User: The target is a DUF2577 domain-containing protein from Bacillales, possibly just one domain of it.

Target sequence: MTQLIEGSGISQFKALIKDIGYNKDVDIEFATVTAAPPDLRIKIDNMPVELDADDVVICEHLTEHKRKATISGGTVKIDGQSVTFAAEDVEVTLKPALEVGDRVIVASNETAQVYVILDRIGGV

Starting minibinder, 65 residues: GSVTATPKKNSVIVKAKIGNIELDQEFPVPPPHMIYKPPFENGQVLEIEIRRYKDGSVEAEAEIQ

Backbone model:
């Protein structure tokens, strides 16, 4: 970017470019879960107050959701009779993943007063 | 009935004796709390709830639907 070095005209040009070029950045924050769903609360690092469920949106994979699974390799007896156990399309309900003490990654921006919980922080 | 759970690194071994069904099966449990509903050939469905705690312990419950 080439800057022009001249008086008040340059200052007005810079102000215009700043106004037109303004972009709403996404901030990445780290937080700790202080209460689990459904009454979710989190504490973002360096923020003086906790956020509650009205302040946050949670990515679906962290919420209660359903999947299908194939299960095999075990043993089953029904009425005392051994049967071959292989089950496809077993319904699996995954319960909310967030637990008190979990560390999470949160996305936000300057204009939205809503915080998006993206995922738990693993391996730490 | 009786249900026992044995933790593994990324799974839980569930041994259950519920009514007319005896089960010994390993279930993947990467999230902390899951419910499996395997159906059987006789039309029964077994609901198995598995919890994995941060200290590495596990709990399981089972019920015929």
């Amino acid at each position: 970017m080439t800057q022009l070095i001249e008086g008040s005209g340059i200052s007005q040009f810079k102000a215009l470019i700043k106004d037109i070029g303004y972009n709403k950045d996404v901030d990445i924050e780290f937080a700790t879960v202080t209460a689990a769903p459904p009454d979710l609360r989190i504490k973002i690092d360096n923020m003086p107050v906790e956020l509650d469920a009205d302040d946050v949106v949670i990515c679906e994979h962290l919420t209660e959701h359903k999947r299908k699974a194939t299960i095999s390799g075990g043993t089953v007896k029904i009425d005392g009779q051994s049967v071959t156990f292989a089950a496809e399309d077993v319904e699996v309900t995954l319960k909310p993943a967030l637990e008190v003490g979990d560390r999470v990654i949160v996305a936000s921006n300057e204009t939205a007063q809503v915080y998006v919980i993206l995922d738990r922080i693993g391996g730490v | 009935g009786s249900v026992t759970a044995t933790p593994k690194k990324n799974s839980v071994i569930v041994k259950a004796k519920i009514g007319n069904i005896e089960l010994d099966q390993e279930f993947p449990v990467p999230p902390p709390h899951m419910i499996y509903k395997p159906p059987f050939e006789n039309g029964q469905v077994l609901e198995i709830e598995i919890r994995r705690y941060k200290d590495g312990s596990v709990e399981a419950e089972a019920e015929i639907q």

Where does the binder sit?

Reply: Along the target's strands. Binder strand 3 forms backbone hydrogen bonds with target Thr75 and Lys77, and strand 4 does so with target Glu91, Thr93 and Lys95. Every structure and binding effect discussed here is a computational prediction, not a measurement.

User: The first round is Tyr36Phe, in strand 4, where the tyrosine rests against target Ile71 and Val92. Can I order it without expecting weaker binding?

Reply: No, predicted binding drops, so the starting design stays the parent, the best so far. Phenylalanine keeps both contacts. Binder Met34 gains target Val92, while binder Glu22 stops packing against target Lys77. These shifts do not clearly explain the cost of removing the hydroxyl.

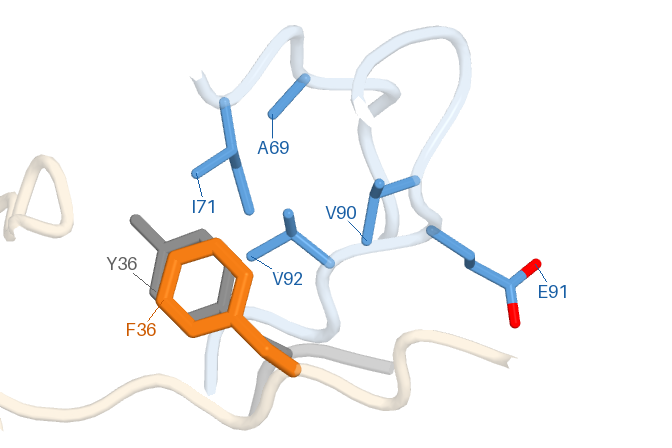
Tyr36Phe, with the old side chain gray, the new one orange, and target residues including Ile71 and Val92 blue. In every panel, a dashed line is a polar contact in that particular model; the text follows the consensus of the predictions, so the two can differ.

User: Next come Asp24Glu and Lys54Phe together. Asp24 pairs its backbone with target Thr75; Lys54, in a loop, hydrogen-bonds to the target's Val100 backbone and forms a salt bridge with its Asp102. Does this variant retain less affinity than the parent?

Reply: Yes, it is predicted to retain far less. Glu24 keeps the pairing, but Phe54 lies against target Arg120, Ile121 and Gly122, and binder Gln25 loses target Gly74 and Phe85. Losing the salt bridge may matter, though this round cannot separate the mutations.

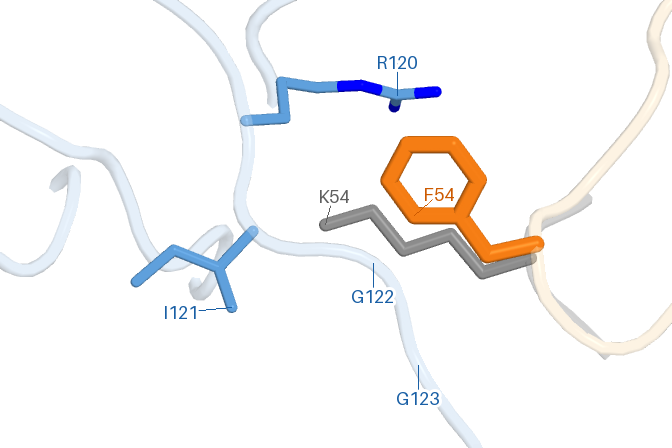
Lys54Phe near target Arg120, Ile121 and Gly122, with the old binder laid onto the new pose.

User: Glu41Gly changes a loop residue with no steady target contact. Does it lose affinity?

Reply: Yes, computed affinity falls. Glycine makes no steady contact either, and neighbouring Asn42 loses target Ile78. Added flexibility may loosen the loop.

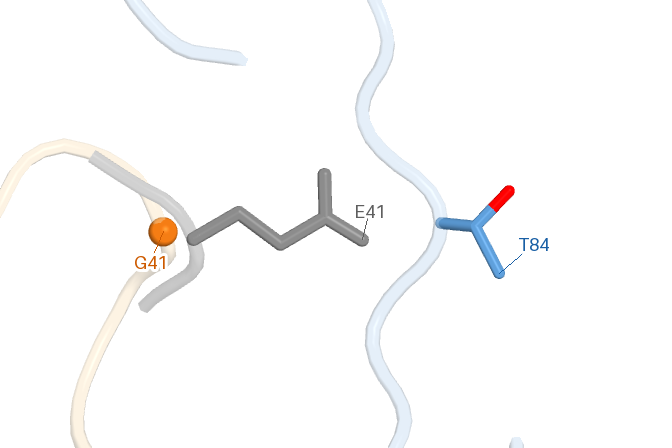
Glu41Gly, shown with target Thr84.

User: Glu22, in strand 3, pairs with and leans on target Lys77, while Lys54 holds target Val100 and Asp102. In what direction, if any, would Glu22Leu plus Lys54Ile move binding?

Reply: Sharply downward, in the prediction. No reliable bound arrangement emerges. Both mutations replace a charge with a hydrophobic group, and neither can be blamed alone.

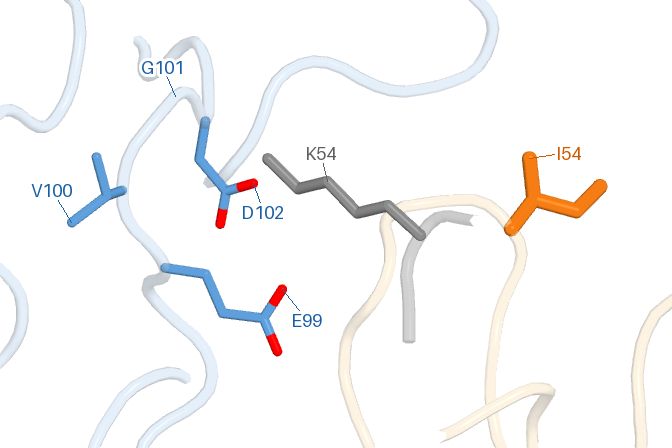
Lys54Ile laid onto the parent's pose, near target Glu99, Val100 and Asp102.

User: Phe27, in strand 3, contacts target Ile71. Is Phe27Glu affinity-enhancing, affinity-reducing or neutral?

Reply: Strongly affinity-reducing, as modelled, and the binder cannot be placed with confidence. A carboxylate is probably a poor substitute for a ring covering a hydrophobic side chain.

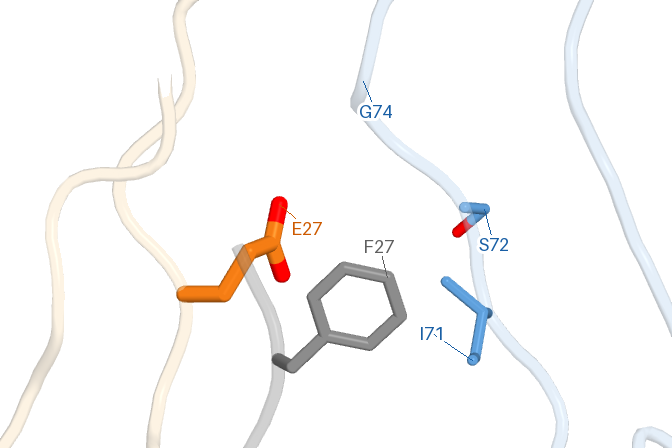
Phe27Glu laid onto the parent's pose, near target Ile71, Ser72 and Gly74.

User: Nearby Gln25 lies against target Ile71 and Phe85 and hydrogen-bonds to the target backbone at Ser72 and Gly74. Is Gln25Asp safe to order?

Reply: No, binding is expected to drop steeply, with no dependable pose. Aspartate is shorter and would bring a negative charge beside hydrophobic residues, which likely suits this spot poorly.

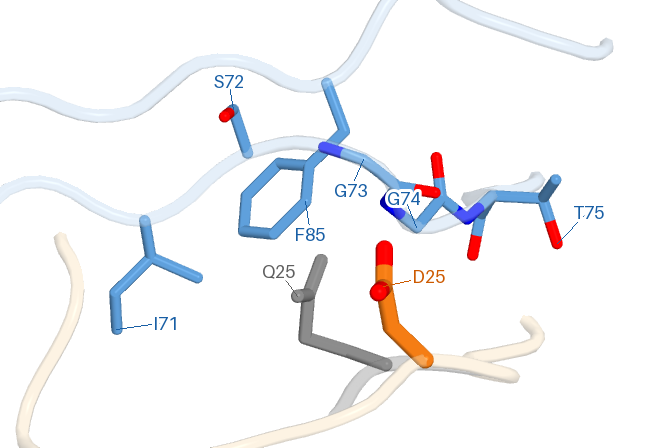
Gln25Asp laid onto the parent's pose, among target Ile71, Ser72, Gly74 and Phe85.

User: Asp24 touches target Thr75 only through backbone pairing. Does Asp24Ala retain less affinity than the parent?

Reply: Yes, far less by prediction, and its placement is uncertain. Alanine offers the same backbone, so the contacts do not explain this. A polar or acidic side chain may be needed here.

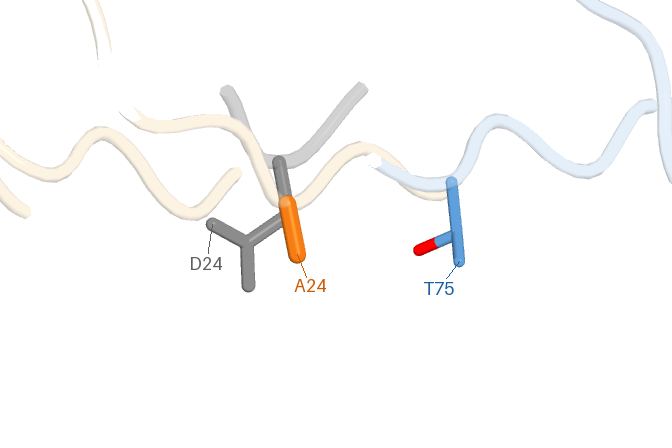
Asp24Ala beside target Thr75.

User: Tyr36Phe returns with Pro38Ile, also in strand 4. Tyr36 touches target Ile71 and Val92, and Pro38 touches target Val90. Does the pair lose affinity?

Reply: No, it gains predicted affinity and becomes the parent. Ile38 keeps target Val90, Phe36 adds it to its contacts, and binder Lys37 forms a salt bridge with target Glu91, though binder Asn42 leaves target Ile78. Since Tyr36Phe alone fares worse, Pro38Ile makes the difference, by itself or in combination. Isoleucine probably suits a strand better than proline.

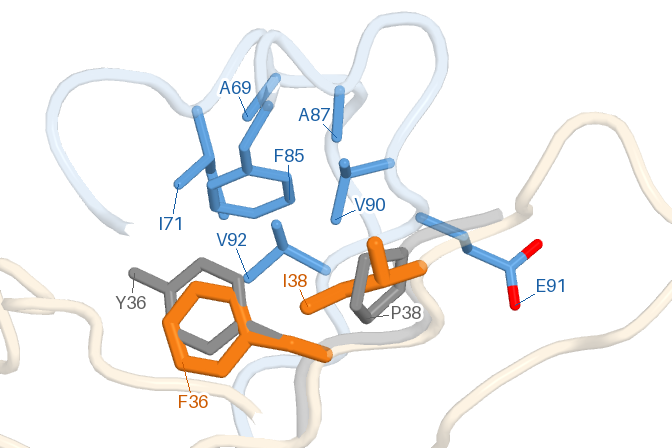
Tyr36Phe and Pro38Ile with target Ile71, Val90, Glu91 and Val92.

User: Loop residue Asn20 nestles against target Asp79, with backbone pairing and a further hydrogen bond. Which way, if any, does Asn20His move binding?

Reply: Downward, by prediction. Histidine keeps the packing and pairing but loses the further bond, and binder Lys37 loses its salt bridge. Asparagine's amide may fit the target's aspartate better.

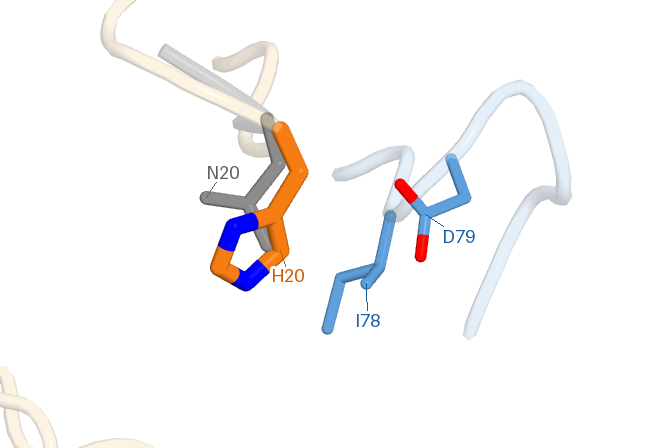
Asn20His beside target Ile78 and Asp79.

User: Pro32, in a loop, contacts target Ala97 and Glu99. How would you classify Pro32Lys?

Reply: Roughly neutral in the model, so the parent stays. Lysine gives up those contacts and only grazes target Arg120, suggesting that the proline's packing contributes little.

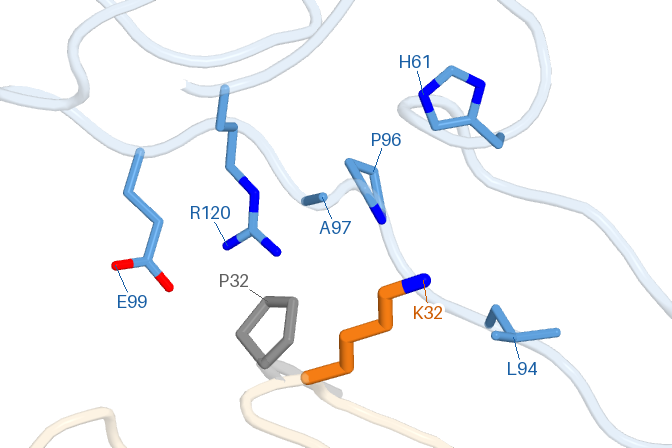
Pro32Lys with target Ala97, Glu99 and Arg120.

User: Now Asp24Glu comes alone, at the position paired with target Thr75. Can I order it without worry?

Reply: Yes, binding is predicted to improve, and this becomes the parent. The pairing persists, and binder Leu23 now reaches target Val76. Glutamate keeps the charge that alanine lacks and generally favors strands more than aspartate, which may explain the gain. This points to Lys54Phe in the earlier loss, although the parent differs.

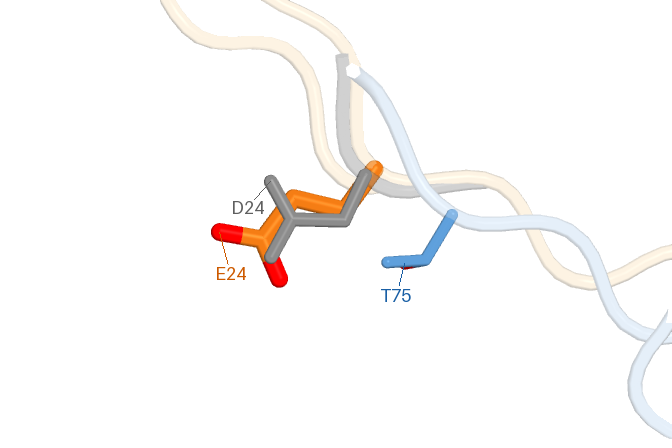
Asp24Glu beside target Thr75.

User: Back at Pro32, against target Ala97 and Glu99, does Pro32Ile retain less affinity than the parent?

Reply: No, computed affinity is about the same, and proline stays. Isoleucine contacts target Leu94 and Ala97, so the position seems to tolerate quite different side chains.

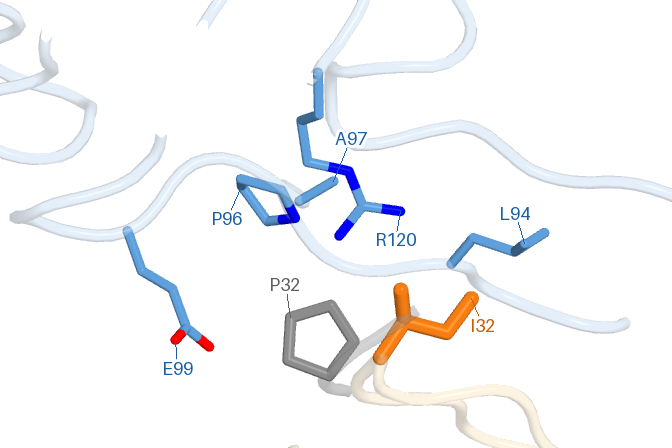
Pro32Ile with target Leu94, Ala97 and Glu99.

User: Pro39, in strand 4, sits against target Asp89 and Val90. Does Pro39Lys lose affinity?

Reply: Yes, a loss is predicted. Lysine makes no lasting target contact. The compact proline ring probably supplies packing and rigidity that a flexible chain cannot.

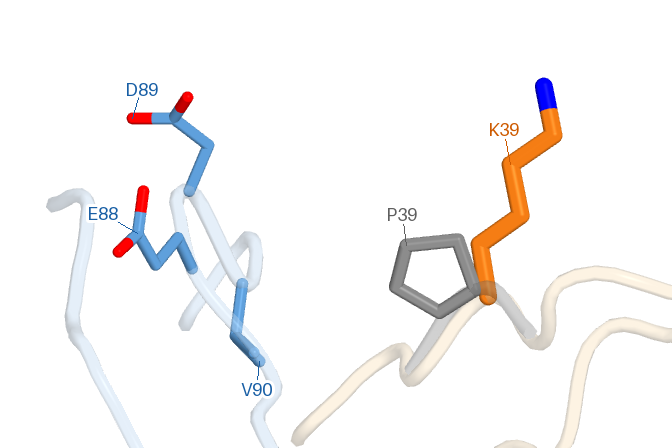
Pro39Lys near target Glu88, Asp89 and Val90.

User: Loop residue Pro31 touches target Leu94. In what direction, if any, does Pro31Asn move binding?

Reply: Upward, as modelled, making this the parent. Asparagine keeps target Leu94, adds target Ala97 and hydrogen-bonds to the target's Lys95 backbone. The backbone of binder Pro30 also bonds to target Arg120. An amide that can donate hydrogen bonds, unlike proline, likely helps anchor the loop.

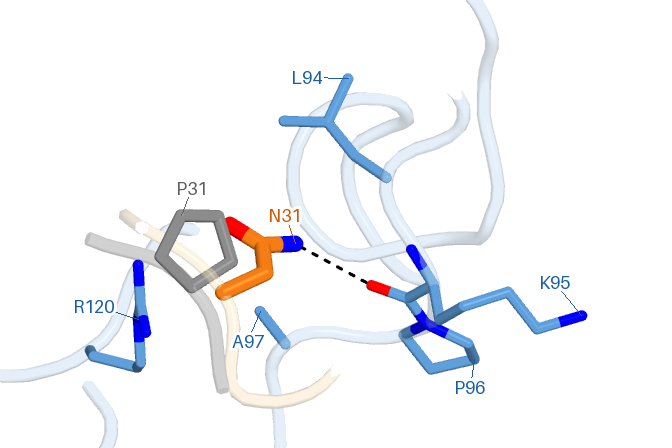
Pro31Asn with target Leu94, Lys95, Ala97 and Arg120.

User: Val12, in strand 2, has no steady target contact, and Pro30 has that bond to target Arg120. How do you classify Val12Ala plus Pro30His?

Reply: About neutral by prediction, so neither is kept. Ala12 remains out of steady contact, and His30 preserves the bond, presumably because it needs only the backbone.

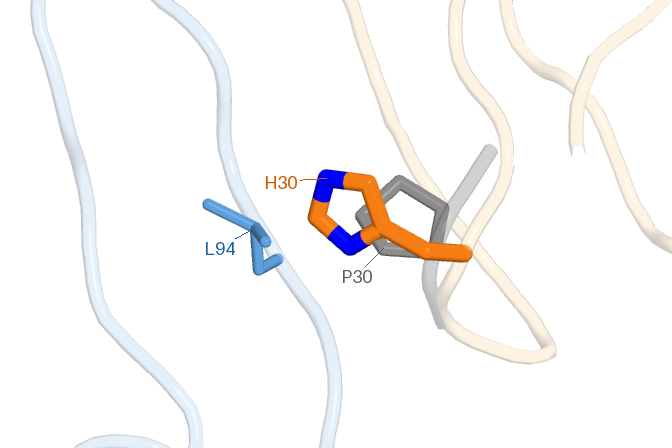
Pro30His near target Leu94.

User: Phe40, in strand 4, covers target Val76, Ile78 and Phe85. Can I order Phe40Leu without losing binding?

Reply: Yes, binding is expected to hold about steady, though the parent stays. Leucine just brushes target Ile78 and Phe85. Binder Asn42 regains target Ile78 and binder Lys54 bonds to the target's Val100 backbone, which may compensate.

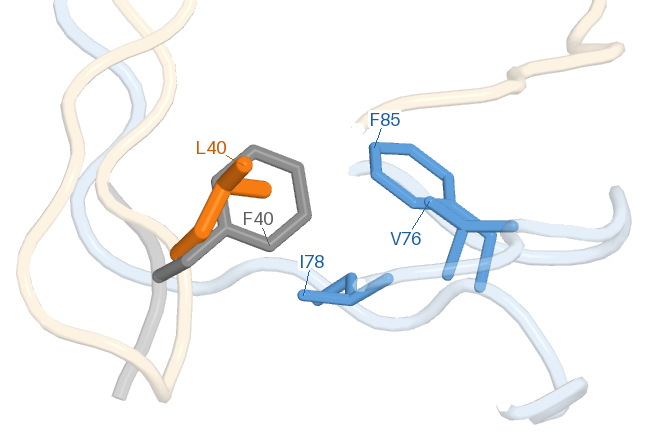
Phe40Leu with target Val76, Ile78 and Phe85.

User: Gln25 still touches target Ile71 and Phe85 and bonds to target Ser72 and Gly74. Does Gln25His retain less affinity than the parent?

Reply: No, predicted affinity is much the same, and glutamine stays. Histidine keeps the packing without those hydrogen bonds, while binder Glu24 loses its pairing with target Thr75 and binder Phe36 loses target Ile71. Set beside the aspartate result, this suggests that uncharged packing matters more here than the bonds.

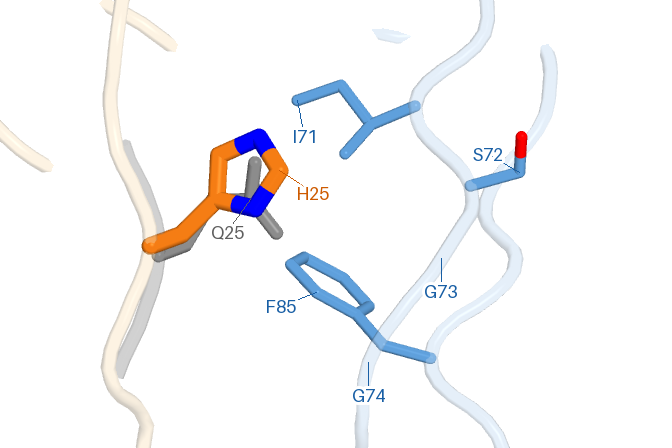
Gln25His among target Ile71, Ser72, Gly74 and Phe85.

User: Which design is best overall?

Reply: The one carrying Asp24Glu, Pro31Asn, Tyr36Phe and Pro38Ile. Its predicted binding is far better than the start's, and its interface is confidently modelled.

Final sequence: GSVTATPKKNSVIVKAKIGNIELEQEFPVPNPHMIFKIPFENGQVLEIEIRRYKDGSVEAEAEIQ

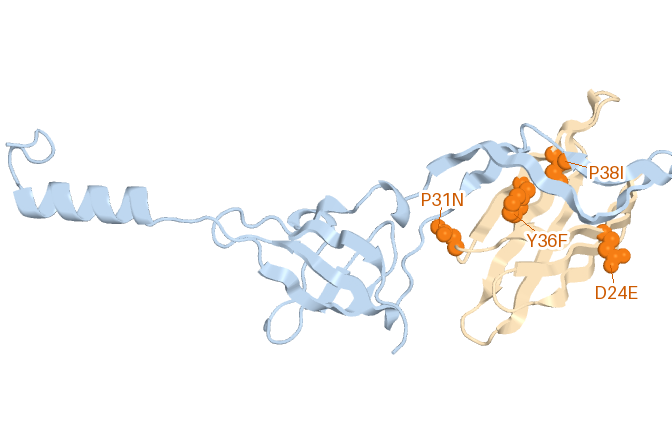
The final complex, with the target pale blue, the binder pale orange and the mutated side chains as orange spheres.

User: What does this target want from a binder?

Reply: The predictions favor backbone pairing along both target segments, through binder positions 20, 22 and 24 on one side and 33, 35 and 37 on the other. They also favor hydrophobic cover: binder Leu23, Phe27 and Phe40 over target Ile71, Val76, Ile78 and Phe85, and binder Met34, Phe36, Ile38 and Pro39 along target Val90, Val92 and Leu94. Phe36 is supported only alongside Ile38.

Among the binder's polar positions, they favor asparagine at 20 and 31 for hydrogen bonding, glutamate at 24, and glutamine or histidine at 25. Lys54 near target Asp102 looks worth keeping, though it is only ever changed alongside another mutation. Binder position 32 is tolerant, and 40 accepts leucine.

The predictions argue against acidic residues at binder positions 25 and 27, alanine at 24, histidine at 20, lysine at 39 and glycine at 41.